Designing an antibody against 8-oxo-dGTP diphosphatase

The target is 8-oxo-dGTP diphosphatase from the Terrabacteria group: MSRIIHVVGAVILRDGLVMAAQRGAGQSMAGMWEFPGGKIEPGETPEQSLARELREELLVEVEVGDFVARSDYDYSFGTVRLDAYVCRLVSGQPQLTEHEAVGWFTPEELAGLDWAPADVPVVVELEKLLSAQGR

The starting antibody Fv, numbered sequentially along each chain, is: VH: EVQLQQSGPELVQPGASVKISCKTSGYTKRTLGFHWVKQSHGKSLEWIGGINEEADAASYKQSFKDKATLTVDKSSSTAYMELNSLTSEDSAVYYCATGKLRYWGQGTLVTVSA VL: DILLTQSPAILSVSPGERVSFSCRASQSVDLLLHWFQQRINGSPRLLIEYASKLTSGIPSRFSGSGSGTDFTLTINSVESEDIADYYCQQRNFAPYTFGSGTKLEIK

In silico complex, binder last:
Amino acid sequence: MSRIIHVVGAVILRDGLVMAAQRGAGQSMAGMWEFPGGKIEPGETPEQSLARELREELLVEVEVGDFVARSDYDYSFGTVRLDAYVCRLVSGQPQLTEHEAVGWFTPEELAGLDWAPADVPVVVELEKLLSAQGR
Amino acid sequence: EVQLQQSGPELVQPGASVKISCKTSGYTKRTLGFHWVKQSHGKSLEWIGGINEEADAASYKQSFKDKATLTVDKSSSTAYMELNSLTSEDSAVYYCATGKLRYWGQGTLVTVSA
Amino acid sequence: DILLTQSPAILSVSPGERVSFSCRASQSVDLLLHWFQQRINGSPRLLIEYASKLTSGIPSRFSGSGSGTDFTLTINSVESEDIADYYCQQRNFAPYTFGSGTKLEIK
Repeated sequence: MSRIIHVVGAVILRDGLVMAAQRGAGQSMAGMWEFPGGKIEPGETPEQSLARELREELLVEVEVGDFVARSDYDYSFGTVRLDAYVCRLVSGQPQLTEHEAVGWFTPEELAGLDWAPADVPVVVELEKLLSAQGR
Repeated sequence: EVQLQQSGPELVQPGASVKISCKTSGYTKRTLGFHWVKQSHGKSLEWIGGINEEADAASYKQSFKDKATLTVDKSSSTAYMELNSLTSEDSAVYYCATGKLRYWGQGTLVTVSA
Repeated sequence: DILLTQSPAILSVSPGERVSFSCRASQSVDLLLHWFQQRINGSPRLLIEYASKLTSGIPSRFSGSGSGTDFTLTINSVESEDIADYYCQQRNFAPYTFGSGTKLEIK
């Protein structure tokens, strides 16, 4: 009955800014903001999944770093389990393949975005982490 | 405390254009993105579109794509909506709202004289 | 576009009564259904987000429930200040849409 859908999300950091992506008009949760990523495929590690998803969605190569947070959100169709990791751009410039927009935001600006519900706990934890580092 | 202050009422002739402003104050760094909503007298609310100033991205309901233009002046924290080629059907109160539609302006009445 | 049908169009109740507002979506909007109050001459005011989350500053007599296509806003004990129009809104699919509204009257 209770379905768990395991997804990964990339917290891409650059020059003190955090990248967020806006979901497209043709998707559910249209116009909401998210950390880019997707479902973990059978046989993949979270790191492999993130590298593949970012290559597909943004045409970039990343180095996957530390775990940020796990968010479990109960949608009517099932529970989305989002595991978020810090990522650093290694090569490429983010290009929109399915998202409506991407943006680079300060930690203070993150709370102002209309986040998809599953991404909210990641934002909360990330604010704590970045505040501590910016000390 | 986020506050949205809209420009005052407009009385215009058919065929004219108007530009409505929506200035934010208070904790503006934590409220990104503006939405615009139309409400004709005695009727429901109709979403026109939205814009996020950091991503400079605007989206529109299809019926408003040729009617409305959304912009943001980041330096003054002011969102704008321009309505063109006005007809009597455009007479309405227009609201701006920011963030997750938590904070709303007071509304701007646009009256297009016949 | 997703059609949100609100019923009834008008609710007339006495102070202190429990009242419920219905919103039905033409297709599933999951939990991304929000409720607004609009008093006469006022701006819309967010009451409930994500079907059931009470917005900060909204009295606890308001609550929301439902998922998918059928949603309910409830006022546990109506007060005179609750005289208003109530709208549901979905933000799962673009364009975002509002329901036709339910007018609450207090006799």

All structures and binding effects here are computed, not measured.

The first design makes light-chain L31V in CDR-L1, where the leucine only brushes target Y73, D74 and Y75. Is predicted binding better afterwards, or not?

Result: Better, yes. Valine keeps those light contacts and also grazes target S76, while heavy-chain K29 gains contact with target E108. The shorter side chain may let the antibody settle differently. This design becomes the incumbent, the best so far and the basis for further substitutions.

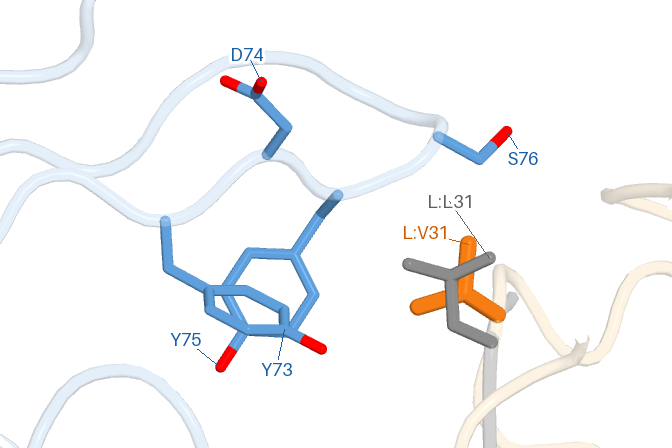
Light-chain L31V beside target Y73, D74, Y75 and S76, with the old side chain gray, the new one orange and the target blue. Throughout, dashed lines are the polar contacts of just the one model drawn; the text goes by what most predictions agree on, which may be fewer bonds.

Heavy-chain K100, in CDR-H3, rests against target D114. Does K100Q sacrifice binding strength?

Result: Yes, predicted strength is sacrificed. Glutamine still touches D114, and both its backbone and heavy-chain H35 gain hydrogen bonds to that aspartate. However, heavy-chain K29 and L32 lose contact with target E108 and G112, respectively. Removing a positive charge beside an acid may cost more than the new bonds repay.

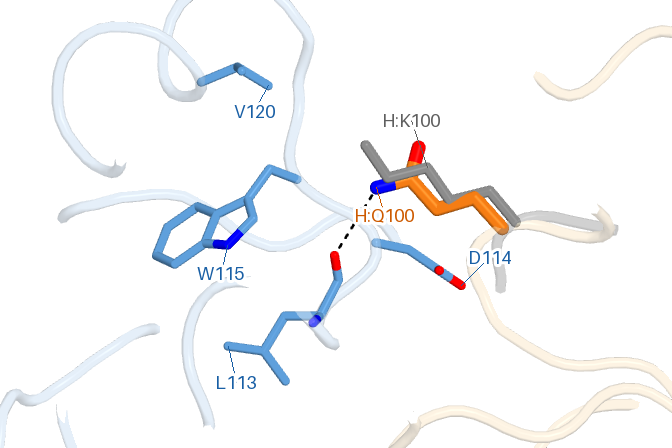
Heavy-chain K100Q with target L113, D114, W115 and V120.

Heavy-chain N52 in CDR-H2 lies against target W33, and light-chain F93 in CDR-L3 against target Q27 and S28. Is combining N52D with F93Y favourable or unfavourable for binding?

Result: Strongly unfavourable, by prediction. No reliable bound arrangement emerges, so contacts cannot show whether the new charge, the new hydroxyl or both are responsible.

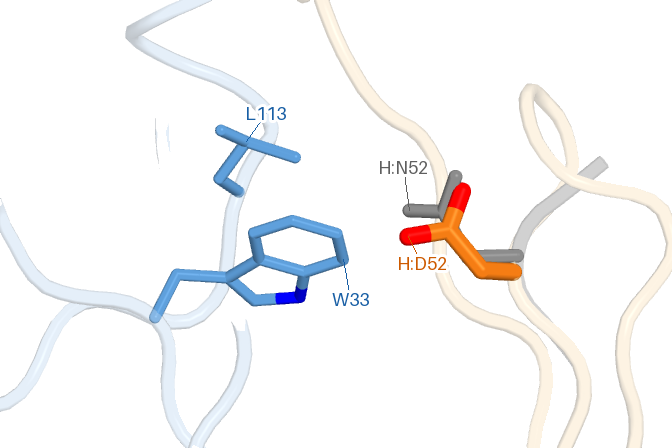
Heavy-chain N52D, overlaid on the earlier design's pose, with target W33 and L113.

Light-chain R91, in CDR-L3, makes glancing contact with target M29, A30, M32 and D114. Is binding better after R91L?

Result: No, it is predicted to be far worse, and the antibody cannot be placed with confidence. The arginine may complement the charge of D114 or support its own loop in a way leucine cannot.

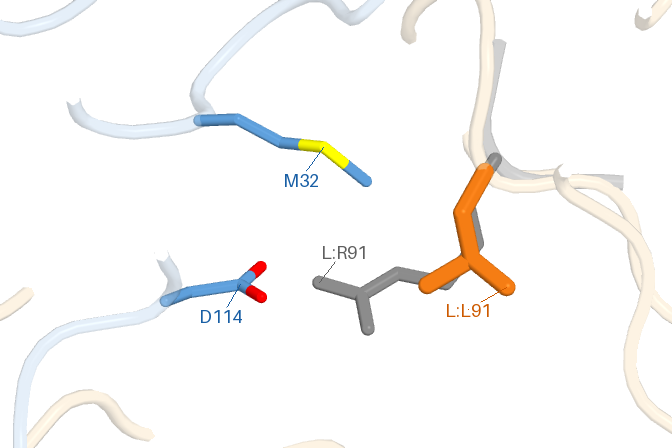
Light-chain R91L, overlaid on the earlier design's pose, with target M32 and D114.

Light-chain Y96, also in CDR-L3, hydrogen-bonds to the backbone of target A30. Does Y96W give up binding strength?

Result: Yes, a great deal in the model. Tryptophan only skims target A30 and D114, without the hydrogen bond, and heavy-chain K29 and L32 part from target E108 and G112. The larger ring, lacking tyrosine's hydroxyl, probably cannot present a donor in the same place.

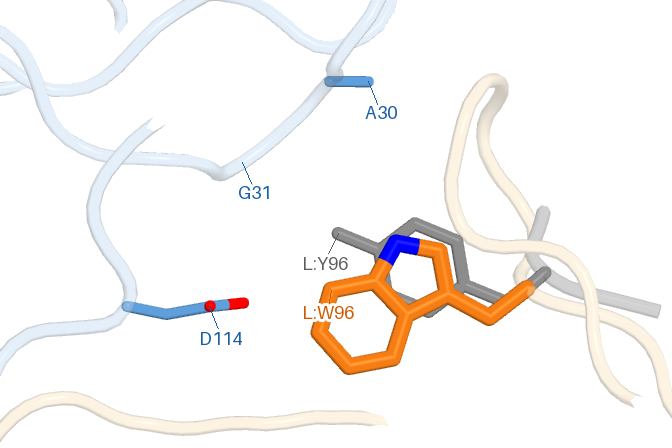
Light-chain Y96W with target A30, G31 and D114.

The ring of light-chain F93 lies along target Q27 and S28. Is F93A favourable or unfavourable?

Result: Very unfavourable for predicted binding, with no dependable pose. A methyl group presumably cannot replace the ring's broad packing surface. This does not settle whether F93Y was harmful in the earlier pair.

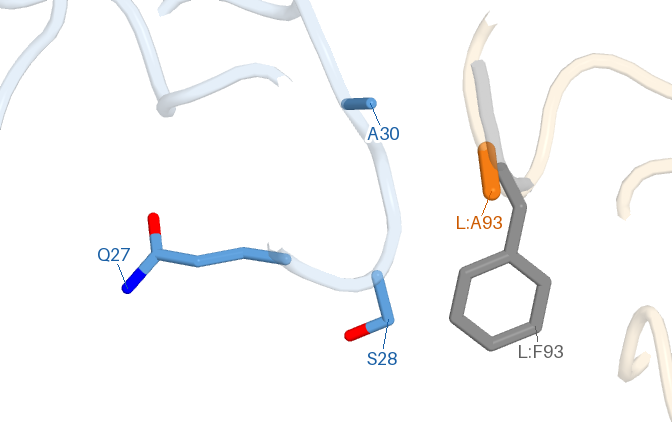
Light-chain F93A, overlaid on the earlier design's pose, with target Q27, S28 and A30.

Heavy-chain A57, in CDR-H2, has no consistent contact with the target. Is binding better after A57I, or not?

Result: It is computed to be much worse, and the bound arrangement becomes uncertain. The contacts do not explain this, though a bulky, branched side chain might disturb the loop.

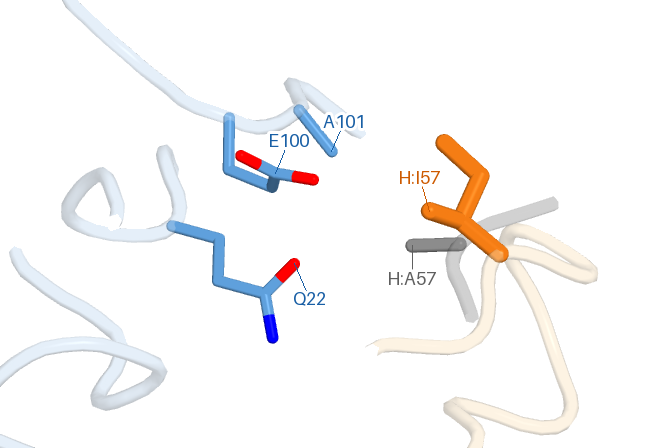
Heavy-chain A57I with target Q22, E100 and A101.

Light-chain A94, in CDR-L3, sits against target A25. Does A94Y sacrifice binding strength?

Result: No, predicted strength improves. Tyrosine keeps the contact with A25 and extends to target A30 and G31, while heavy-chain S59 gains a hydrogen bond to target E100. The small residues of this target patch probably leave room for a flat ring to lie close. A94Y joins L31V in the incumbent.

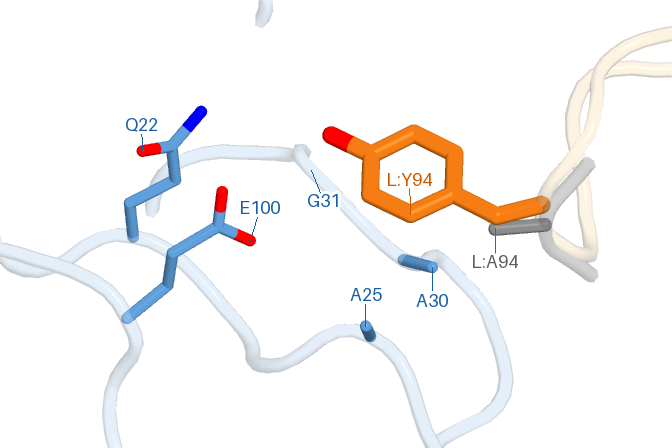
Light-chain A94Y with target Q22, A25, A30, G31 and E100.

Heavy-chain G33, in CDR-H1, just reaches target G112. Is G33Y favourable or unfavourable for binding?

Result: Unfavourable, by a large predicted margin. Tyrosine makes only faint contact with target Q22, W33 and G112, and light-chain D30 loses its hydrogen bond to the backbone of target F77. The ring may be too large here, shifting the antibody without packing well itself.

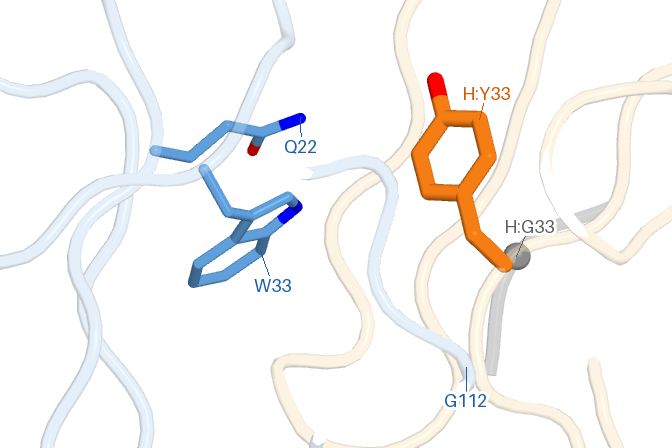
Heavy-chain G33Y with target Q22, W33 and G112.

Heavy-chain R30, in CDR-H1, leans on target E109 and forms a salt bridge with it. Is binding better after R30S?

Result: Not better; the prediction is about unchanged. Serine gives up the salt bridge and merely brushes target E108 and G112. The charge pair seems to add little, perhaps because water competes for both partners. The incumbent keeps its arginine.

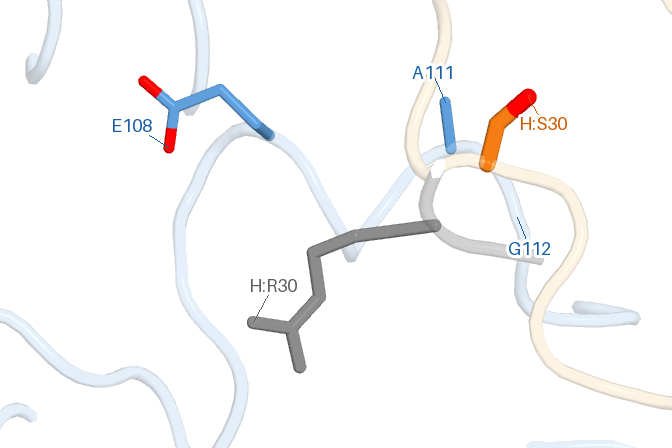
Heavy-chain R30S, with the old binder overlaid on the new pose, beside target E108, A111 and G112.

Heavy-chain D56, in CDR-H2, makes no lasting contact with the target. Does D56S cost binding strength?

Result: No, modelled strength is essentially preserved. Serine does not engage the target either, which probably explains why removing the charge matters so little. The substitution is not carried forward.

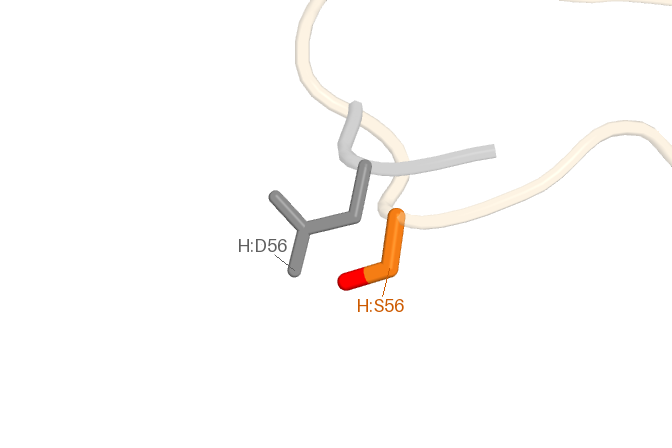
Heavy-chain D56S, with no target residue near enough to draw.

Light-chain L32, in CDR-L1, nestles against target M29 and M32. Is L32Q favourable or unfavourable?

Result: Sharply unfavourable in the prediction, which yields no trustworthy pose. The methionines offer a greasy surface that suits leucine, and a polar amide would likely shed water there without finding a hydrogen-bond partner.

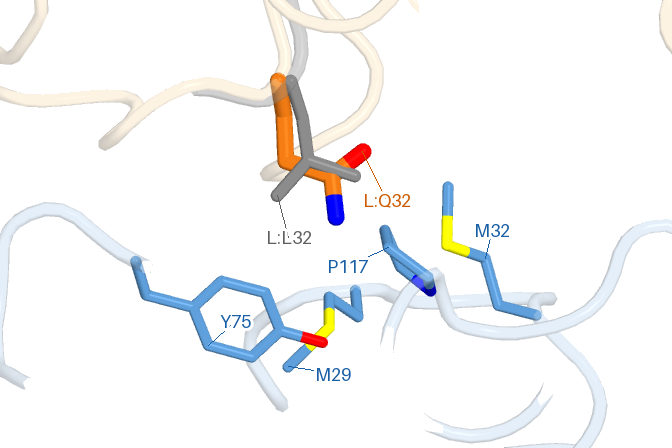
Light-chain L32Q, overlaid on the earlier design's pose, with target M29, M32, Y75 and P117.

Light-chain D30, in CDR-L1, contacts target Y75, S76 and F77, hydrogen-bonding to the S76 side chain and the backbones of S76 and F77. Is binding better after D30E, or not?

Result: It is predicted to be worse. Glutamate keeps the S76 bonds and touches F77, but loses the F77 backbone bond and the Y75 packing. Elsewhere, heavy-chain K100 replaces heavy-chain L32 against target L113, and light-chain Y50 bonds to target D114. With the charge unchanged, the extra length probably spoils the fit to this loop.

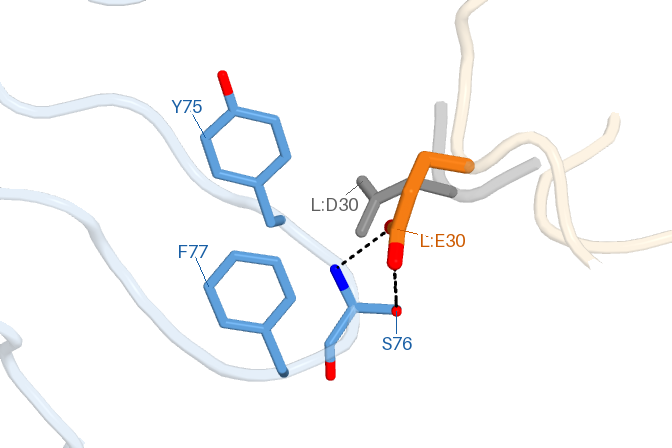
Light-chain D30E with target Y75, S76 and F77.

Heavy-chain R30 pairs with target E109, while light-chain N92 in CDR-L3 touches target S28 and hydrogen-bonds to the backbones of M29 and A30. Do R30Y and N92D together sacrifice binding strength?

Result: Yes, predicted strength falls steeply. Tyrosine loses the salt bridge and only grazes target E108, E109 and G112, whereas aspartate retains the asparagine's contacts. Since R30S loses the same bridge harmlessly, tyrosine's bulk or a negative charge beside the target backbone is the likelier cause, but this design cannot separate them.

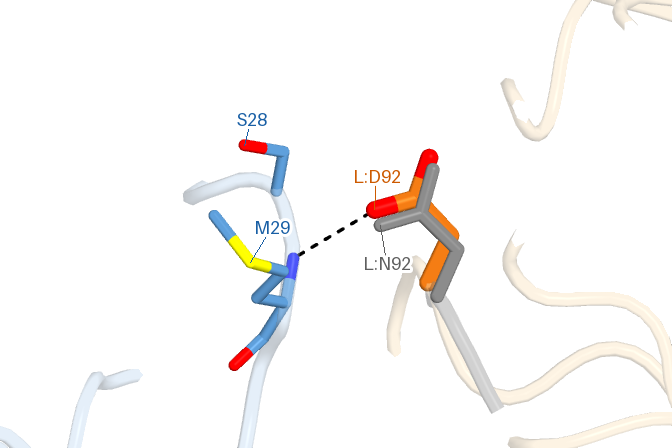
Light-chain N92D with target S28 and M29.

Light-chain Y94 covers target A25, A30 and G31. Is Y94T favourable or unfavourable for binding?

Result: Unfavourable, as modelled. Threonine hardly reaches A25 and A30. The hydrogen bond from heavy-chain S59 to target E100 disappears, as does the salt bridge from heavy-chain R30 to target E109. Both alanine and threonine trail tyrosine, suggesting that this position rewards the ring's reach.

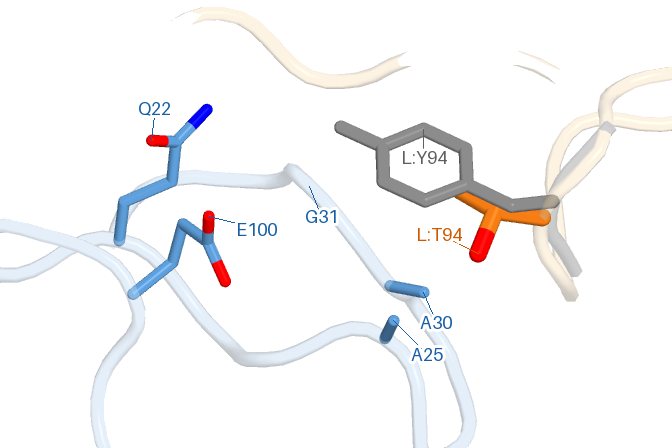
Light-chain Y94T with target Q22, A25, A30, G31 and E100.

Heavy-chain G33 lightly touches target G112, and heavy-chain N52 rests on target W33. Is binding better after G33N and N52T together, or not?

Result: Better, yes, by prediction. Asparagine packs against target D114 and hydrogen-bonds to its backbone, while threonine keeps the W33 contact and adds a hydrogen bond to it. Heavy-chain H35 and the heavy-chain K100 backbone also bond to D114, and heavy-chain L32 pairs backbone to backbone with target G112. Compact polar side chains may fit where the tyrosine of G33Y does not, though neither substitution can be credited alone. Both enter the incumbent.

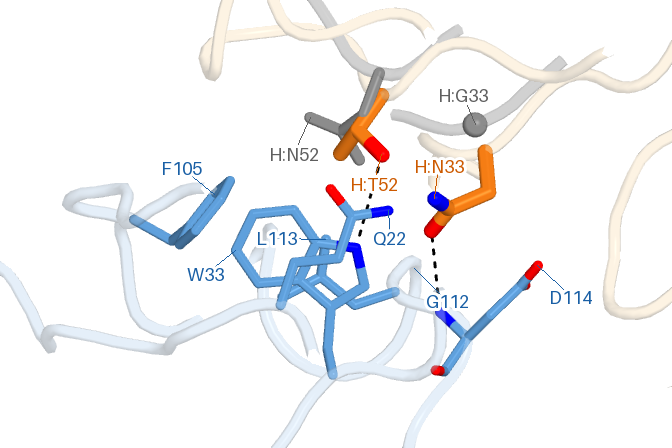
Heavy-chain N52T and G33N with target Q22, W33, F105, G112, L113 and D114.

The best design overall carries light-chain L31V and A94Y with heavy-chain G33N and N52T. It is predicted to bind far better than the starting antibody, with a confidently modelled interface. Its sequence is: VH: EVQLQQSGPELVQPGASVKISCKTSGYTKRTLNFHWVKQSHGKSLEWIGGITEEADAASYKQSFKDKATLTVDKSSSTAYMELNSLTSEDSAVYYCATGKLRYWGQGTLVTVSA VL: DILLTQSPAILSVSPGERVSFSCRASQSVDVLLHWFQQRINGSPRLLIEYASKLTSGIPSRFSGSGSGTDFTLTINSVESEDIADYYCQQRNFYPYTFGSGTKLEIK

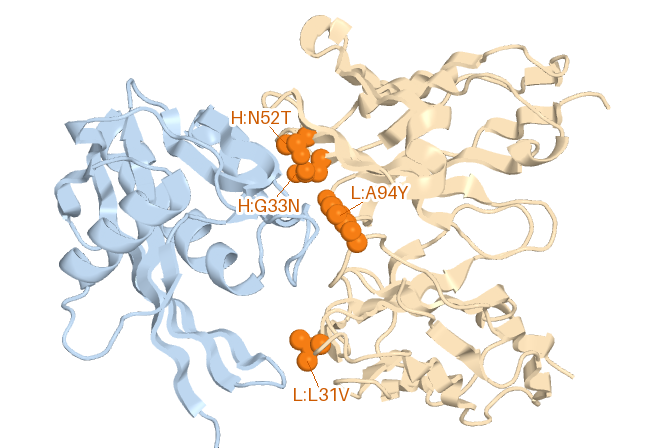
The whole final complex, with the target pale blue, the antibody pale orange and the side chains that differ from the start as orange spheres.

On the light chain, the predictions favour a close fit to the target stretch from A25 to M32. That means aromatic rings at F93 and Y94, a hydrophobic L32 against the methionines, and N92 and Y96 hydrogen-bonding to the target backbone. Beside target Y75 to F77, they prefer the shorter options, aspartate at light-chain position 30 and valine at 31.

On the heavy chain, they favour the compact polar pair N33 and T52, facing target D114 and W33, and lysine over glutamine at position 100, also beside D114. Heavy-chain L32 supplies packing around target F105 and L113, although no substitution tests it. Heavy-chain R30 and D56 can each become serine with little predicted effect.

The predictions argue against bulk at heavy-chain positions 33 and 57, and against trimming the rings at light-chain 93 and 94. They also disfavour glutamine at light-chain 32, tryptophan at 96 and leucine in place of R91, a residue that appears to matter despite its faint contacts.